The starting design was a 64-residue minibinder, modelled against nicotinamide-nucleotide adenylyltransferase from the TACK group of archaea. All structures and outcomes described here were computed, so they are predictions of binding and not measurements.

Target sequence: MDSDLSIGNIRRAVLIGRFQPFHLGHLSAVKEILSEFDEAIIVIGSSQFSHTFDNPFTAGERIEMIRLALAEDGQDLSRIITVTIPDIGEHPLWVARLKSMCPRFDVAYSNNPFVRLLLEEQNVKTREAQLYAREELNATKIRTLMAEGGDWRRYVPKSVGDYIEIIGGVDRVRIARGSATSVLLR

Starting binder sequence: SLSDYSREEKLLIIAAYFELQYSGIKLVEGGRISPAARRALRVRAKMTDAQIDRVLEIMWEYRD

Predicted complex (target, then binder):
Amino acid sequence: MDSDLSIGNIRRAVLIGRFQPFHLGHLSAVKEILSEFDEAIIVIGSSQFSHTFDNPFTAGERIEMIRLALAEDGQDLSRIITVTIPDIGEHPLWVARLKSMCPRFDVAYSNNPFVRLLLEEQNVKTREAQLYAREELNATKIRTLMAEGGDWRRYVPKSVGDYIEIIGGVDRVRIARGSATSVLLR
Amino acid sequence: SLSDYSREEKLLIIAAYFELQYSGIKLVEGGRISPAARRALRVRAKMTDAQIDRVLEIMWEYRD
């Protein structure tokens, strides 16, 4: 009747984010999940966007960053499931899409209180990652440092930093920010 | 916590936050509530001025 649920109780948590880029706060959150759950589902939101300042990296590039970082940290990648979800213009449909695209999960982690509020309204249990250092680590700060030639690499795993440089990501971010700003003056 | 607001307030907060997200409109611009945010909530989310004032006050508190 429910033998798989009662016998093979695989416990899963979802981590929801844009990962633009994947940074040390995200890595900490995944490790927290893997310390309590059998598998982590990494849900990559806004998956349709790339090559803008707010969303410089493609969904595929973000998946690569996640896998490189977790392998570098010594994590078993067989415990990681990645799912991409594009922005959906109606927020109730977004939660339905999340439930449809993910295997069964027990809790959703998000550092965004509005995302947690939406999920809870749709009867999804939520948590914050306790080890996620919100004030020091946010993706906008990292992208700003990239554009300005600052020390952005200190906020990302070494493998992610190397990957971003290999794909020309720093120049991509700088050009995307400069194009939005300088178009009016040229 | 956002969970401590009334059900009506929670639904307004959800509608406002995700309308701005889907429209690509930032809540904060130049250290202040974006004028575009208020317009979007009035026109696109069809909120009254009283609803907009209330929801923006709450979202400002949680803007980080």

The binder presented mainly its first helix to the target. Along that helix, Lys10, Ile13, Ile14 and Phe18 covered a largely hydrophobic patch formed by target His91, Phe114, Val115, Leu117 and Leu118. Binder Leu2, from the N-terminal loop, lay against target Pro113, Phe114 and Leu117, while Met59 and Tyr62 of helix 3 also met target Phe114.

Polar contacts bordered this patch. Binder Arg7 formed a salt bridge with target Glu121, and binder Tyr17 hydrogen-bonded to target Asn112. Binder Tyr22 rested along target residues 88 to 91, with a hydrogen bond to the backbone of Ile88. Each variant was compared with the baseline, meaning the best design up to that point.

The substitution p.Leu2Gln was predicted to destabilize the complex. Leucine had supplied a branched hydrocarbon surface to target Pro113, Phe114 and Leu117, and with glutamine the binder could not be placed reliably. A polar amide was probably a poor match for these nonpolar neighbours. The starting design remained the baseline.

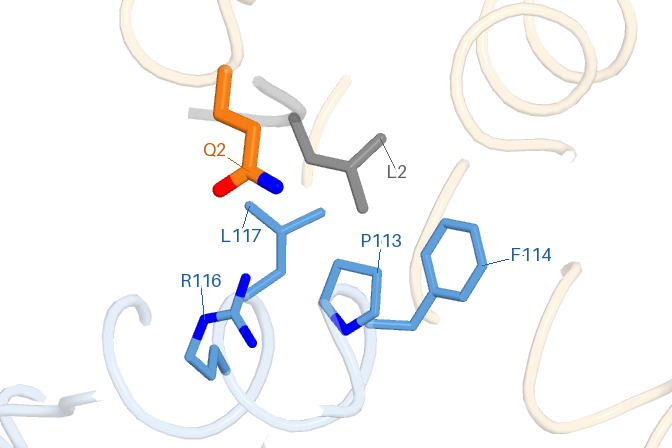
The p.Leu2Gln site beside target Pro113, Phe114, Arg116 and Leu117, with the old side chain in gray, the new one in orange and target residues in blue. Throughout, dashed lines are the polar contacts of just the one model drawn; the text goes by what most predictions agree on, which may be fewer bonds.

With p.Ser3His/p.Gln21Arg, the modelled interaction grew stronger. Histidine in the N-terminal loop only grazed target Glu120, as serine had. On helix 1, however, Gln21 had lacked a consistent partner, whereas arginine hydrogen-bonded to target Ser46 and formed a salt bridge with target Asp87. Binder Tyr22 also gained contact with target Asp87 at the expense of Glu90 and His91. The long, positive arginine was the likelier source of the gain, although neither substitution was tested alone. Both entered the baseline.

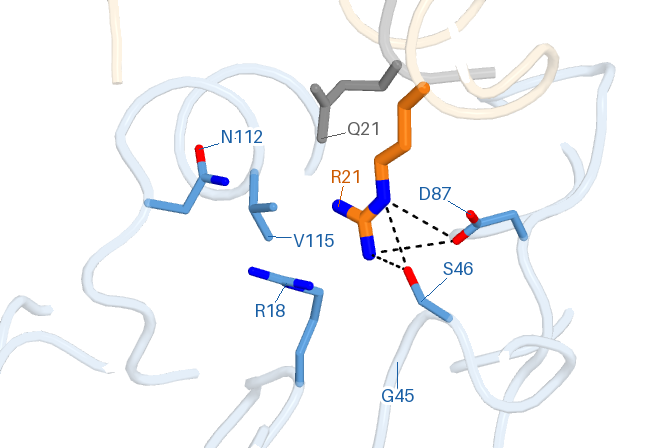
The p.Gln21Arg site with target Arg18, Gly45, Ser46, Asp87, Asn112 and Val115.

The variant p.Lys10Tyr/p.Leu11Tyr gave a large predicted loss. On helix 1, Lys10 had leaned against target Leu117 and Leu11 had brushed target Glu121, but the variant had no dependable binding mode. Adjacent aromatic rings may have crowded this edge, and a positive charge near the glutamate was also removed. The pair was discarded.

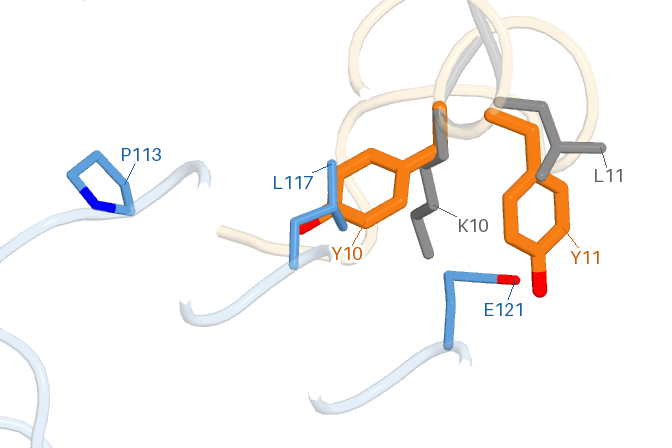
The p.Lys10Tyr/p.Leu11Tyr variant laid onto the earlier design's pose, with target Pro113, Leu117 and Glu121.

The substitution p.Lys10Arg was predicted to be deleterious. It preserved the charge of the lysine beside target Leu117, yet the binder's placement became uncertain, leaving no trustworthy contacts to explain the loss. The baseline kept its lysine.

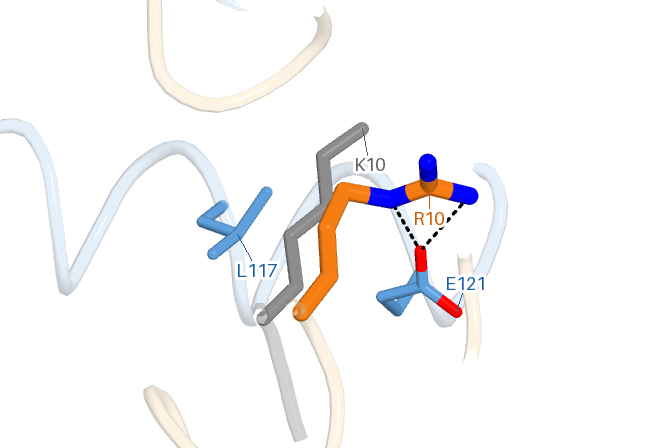
The p.Lys10Arg site with target Leu117 and Glu121.

The charge reversal p.Glu19Lys was predicted to strengthen binding. Neither side chain at this helix 1 position made a consistent contact with the target. Elsewhere, binder Leu11 settled against target Glu121, and binder Tyr22 lost touch with target Asp87. These shifts did not clearly explain the gain, but a positive charge may have been better suited to the acidic target loop containing Asp87 and Glu90. Lys19 was carried forward.

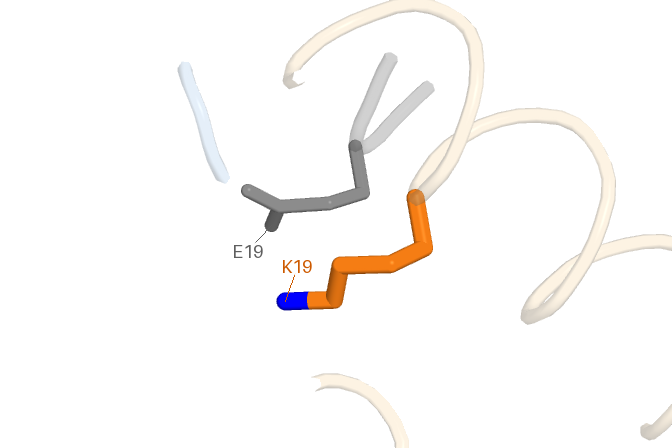
The p.Glu19Lys site, with no target residue close enough to be drawn.

For p.Tyr22Ser, the modelled interaction became much weaker. The tyrosine on helix 1 had lain along the target loop around Ile88 and Gly89. The variant adopted a different pose, in which the serine met target Glu135 instead. Serine kept a hydroxyl but lacked the ring's reach and broad surface, which suggested that the ring helped hold the binder in position. Tyr22 was retained.

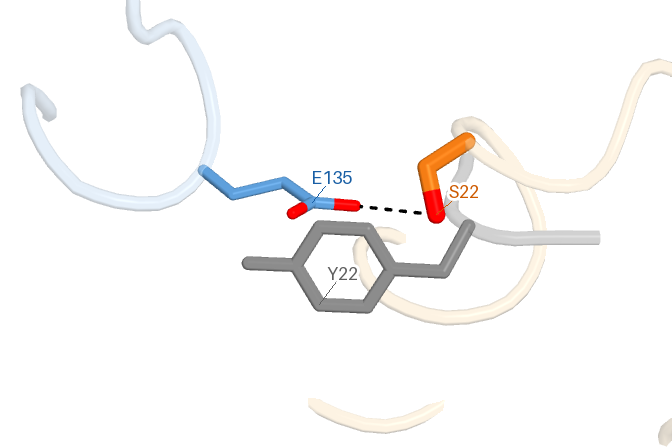
The p.Tyr22Ser site with target Glu135, with the old binder laid onto the new pose.

The pair p.Arg7Lys/p.Met59His was predicted to destabilize the complex greatly. Binder Arg7 had been paired with target Glu121, and binder Met59 had touched target Phe114, but no reliable arrangement emerged for the variant. Lysine offers fewer hydrogen-bonding options than arginine, and histidine is more polar and less pliable than methionine. Either could have been responsible, and neither was kept.

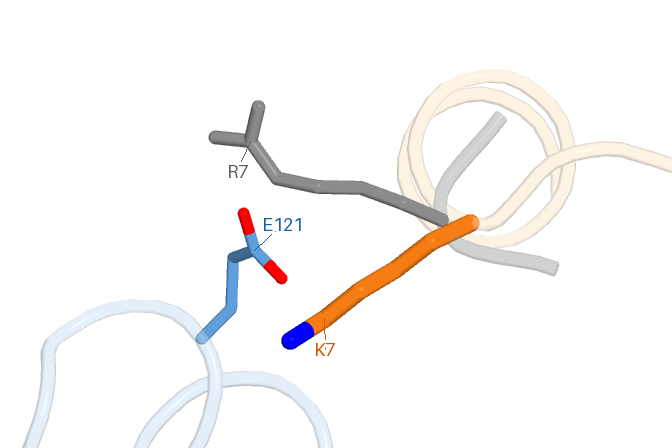
The p.Arg7Lys site with target Glu121, with the variant laid onto the earlier design's pose.

The variant p.Lys10Arg/p.Ser23Leu produced a large predicted gain. Arg10 preserved the lysine's contact with target Leu117 and added a salt bridge to target Glu121. Position 23, on helix 1, had no consistent target partner before or after. The pose shifted, allowing binder Lys19 to hydrogen-bond to the backbone of target Gly89 and binder Tyr22 to regain target Asp87.

Arg10 alone had been predicted to be deleterious before Lys19 was present, so the new salt bridge could not simply take the credit. Leucine, which favors helices more than serine does, may have helped indirectly, as may Lys19. Both substitutions joined the baseline.

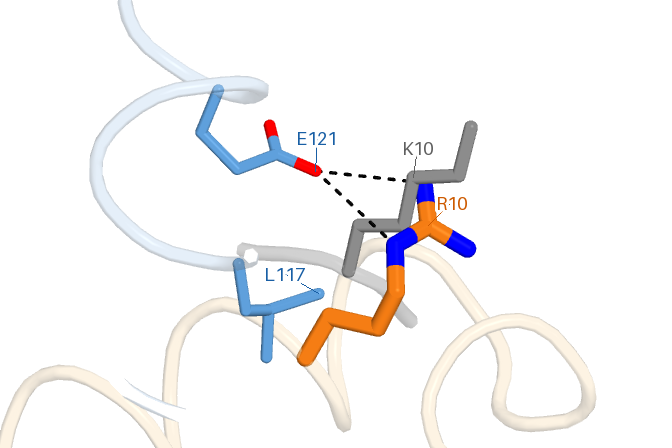
The p.Lys10Arg site with target Leu117 and Glu121.

Binding was predicted to weaken with p.Leu11Ala/p.Asp64Leu. At the binder's C-terminus, leucine reached target Phe114, which aspartate had not engaged. Meanwhile, alanine gave up the contact of Leu11 with target Glu121, and the salt bridge from binder Arg7 to that glutamate disappeared. The losses around the glutamate may have outweighed the added hydrophobic contact. The baseline was unchanged.

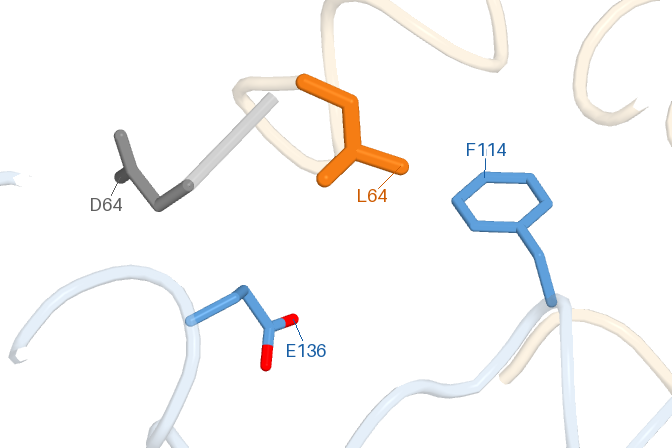
The p.Asp64Leu site with target Phe114 and Glu136, with the old binder laid onto the new pose.

The pair p.Gly24Gln/p.Val43Thr was predicted to be neutral. In the loop after helix 1, glutamine rested against target Phe49, which glycine had only skimmed. Position 43, in helix 2, stayed out of the interface. Binder His3 gained contact with target Glu120, while binder Leu11 lost target Glu121. These peripheral changes apparently added up to little, and the pair was not adopted.

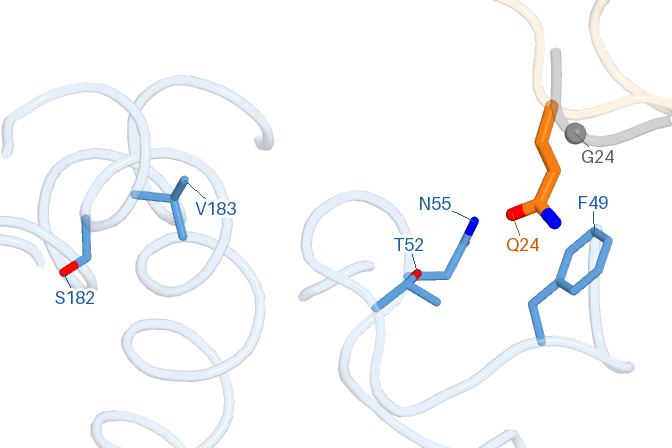
The p.Gly24Gln site with target Phe49, Thr52, Asn55, Ser182 and Val183.

A large predicted loss followed p.Ile14Asn/p.Tyr17Val. At the centre of helix 1, Ile14 had nestled among target His91, Leu117, Leu118 and Glu121, while Tyr17 had combined a hydrogen bond to target Asn112 with ring contact to target Phe114. The variant could not be positioned with confidence. Asparagine brought polarity into a hydrophobic site, and valine had neither ring nor hydroxyl, so each was a plausible cause. Both were rejected.

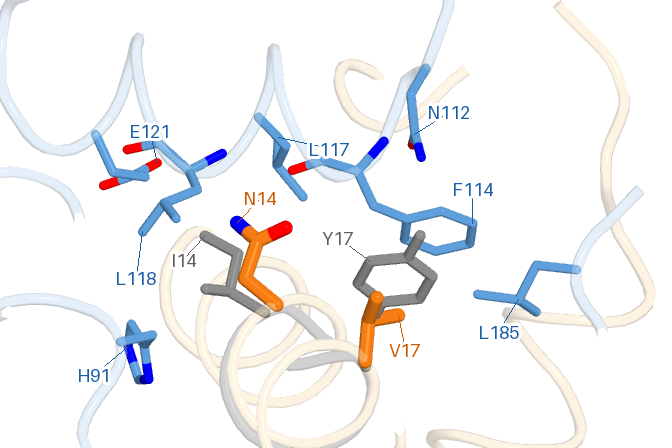
The p.Ile14Asn/p.Tyr17Val variant laid onto the earlier design's pose, with target His91, Asn112, Phe114, Leu117, Leu118, Glu121 and Leu185.

The variant p.Phe18Met/p.Arg63Asp was predicted to be deleterious. Methionine kept the phenylalanine's contacts with target His91 and Leu118 and reached Trp94, but lost Phe114 and Val115. Although binder Tyr17 picked up target Val115, the hydrogen bonds from binder Lys19 to target Gly89 and from binder Arg21 to target Ser46 were lost. A flexible chain may have seated the helix less well than a flat ring. Position 63, near the C-terminus, had no consistent target contact, but its charge reversal could also have mattered. Neither substitution was kept.

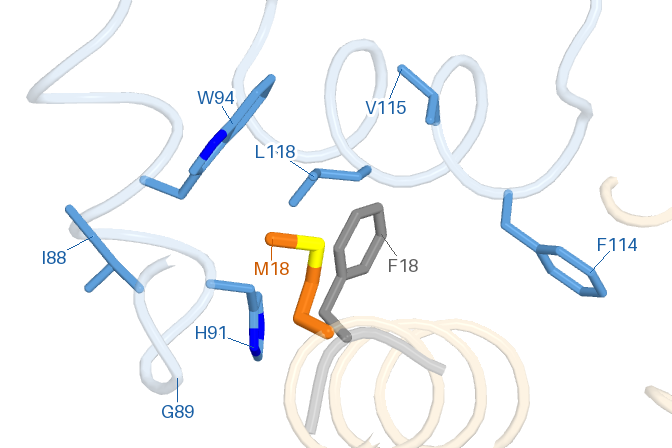
The p.Phe18Met site with target Ile88, Gly89, His91, Trp94, Phe114, Val115 and Leu118.

With p.Leu2Val/p.Tyr22Arg, binding was predicted to weaken sharply. Valine touched the same target residues as Leu2. Arg22 kept target Gly89 and formed a salt bridge with Glu90, but gave up the tyrosine's contacts with Asp87 and Ile88. Binder Lys19 also turned to target Glu90, abandoning its backbone hydrogen bond. The new charge pairs apparently did not compensate for the missing ring, although the smaller valine may have shared the blame. The baseline stood.

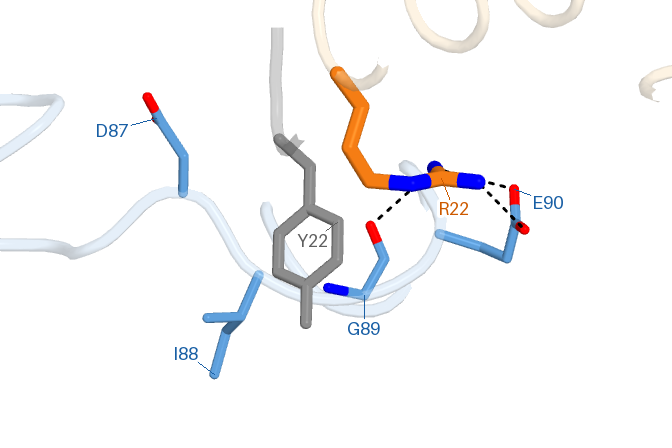
The p.Tyr22Arg site with target Asp87, Ile88, Gly89 and Glu90.

The pair p.Lys19Ile/p.Arg21Ala was predicted to be strongly destabilizing. It removed the binder side chains that had bonded to target Gly89, Ser46 and Asp87, and no well-defined complex resulted. Nonpolar replacements could supply neither those hydrogen bonds nor the positive charge, which probably explained the loss, though their separate shares were unknown. Both basic residues stayed.

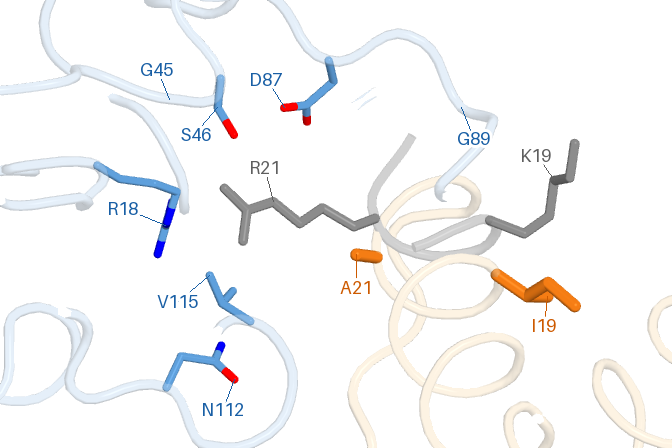
The p.Lys19Ile/p.Arg21Ala sites with target Arg18, Gly45, Ser46, Asp87, Gly89, Asn112 and Val115.

On its own, p.Gly24Gln left the modelled interaction essentially unchanged. Glutamine again made fuller contact with target Phe49 than glycine had, suggesting that extra contact at this rim was worth little. The baseline kept Gly24.

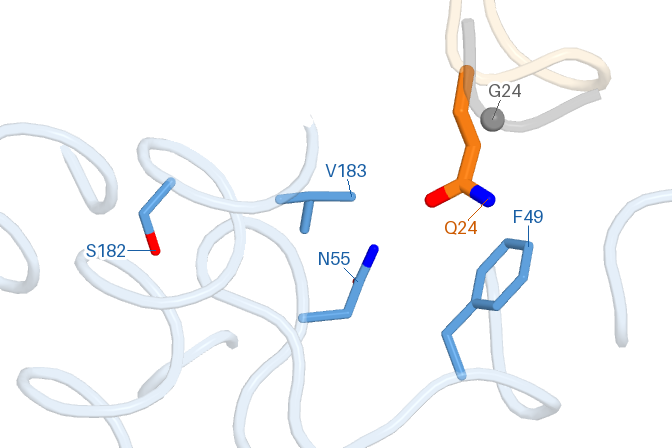
The p.Gly24Gln site with target Phe49, Asn55, Ser182 and Val183.

The charge reversal p.Arg39Glu was predicted to be neutral. Neither side chain at this helix 2 position engaged the target, so its charge was probably too remote to matter. It was not carried forward.

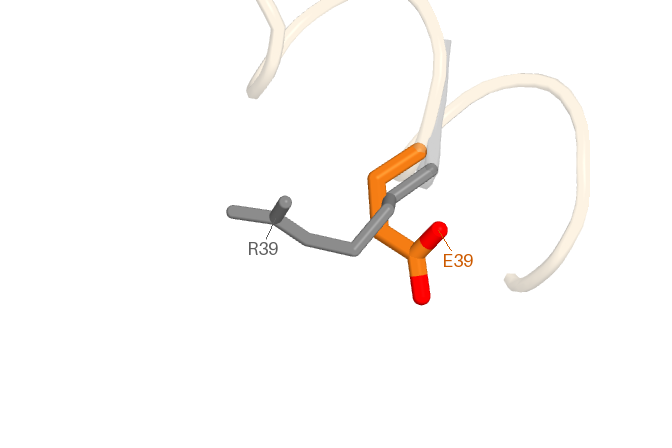
The p.Arg39Glu site, with no target residue close enough to be drawn.

The best design overall was therefore p.Ser3His/p.Lys10Arg/p.Glu19Lys/p.Gln21Arg/p.Ser23Leu. It was predicted to bind far more strongly than the starting design, through a confidently modelled interface.

Final binder sequence: SLHDYSREERLLIIAAYFKLRYLGIKLVEGGRISPAARRALRVRAKMTDAQIDRVLEIMWEYRD

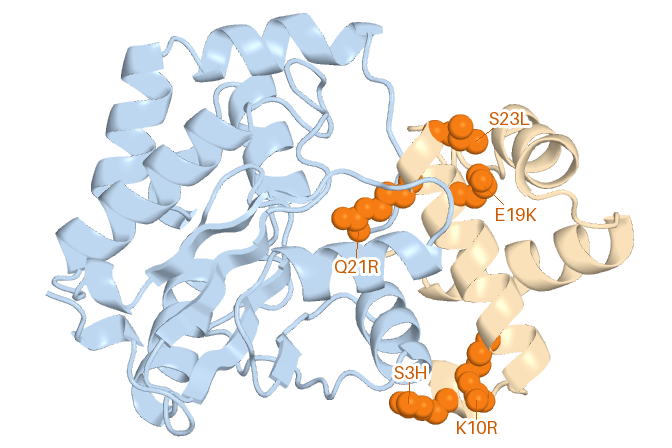
The whole final complex, with the target in pale blue, the binder in pale orange and the side chains that differ from the start as orange spheres.

Taken together, the predictions favored a hydrophobic centre flanked by positive charge. The target patch around Phe114, Leu117 and Leu118 was best covered by nonpolar binder residues, namely Leu2, Ile13, Ile14, Phe18 and Met59, along with the rings of Tyr17 and Tyr62. Binder Tyr17 also supplied a hydroxyl for target Asn112, and the ring of binder Tyr22 suited the target loop from Asp87 to Gly89.

On one flank, the favored design met target Glu121 with Arg7, Arg10 and Leu11, though Arg10 was favored only alongside Lys19 and Leu23. On the other, it offered Arg21 to target Ser46 and Asp87, and Lys19 to the backbone of target Gly89. Much of this evidence came from paired substitutions. Within that limit, the predictions argued against polar replacements on the hydrophobic patch, paired tyrosines at binder positions 10 and 11, loss of the rings at 17, 18 or 22, and removal of the basic side chains at 19 and 21.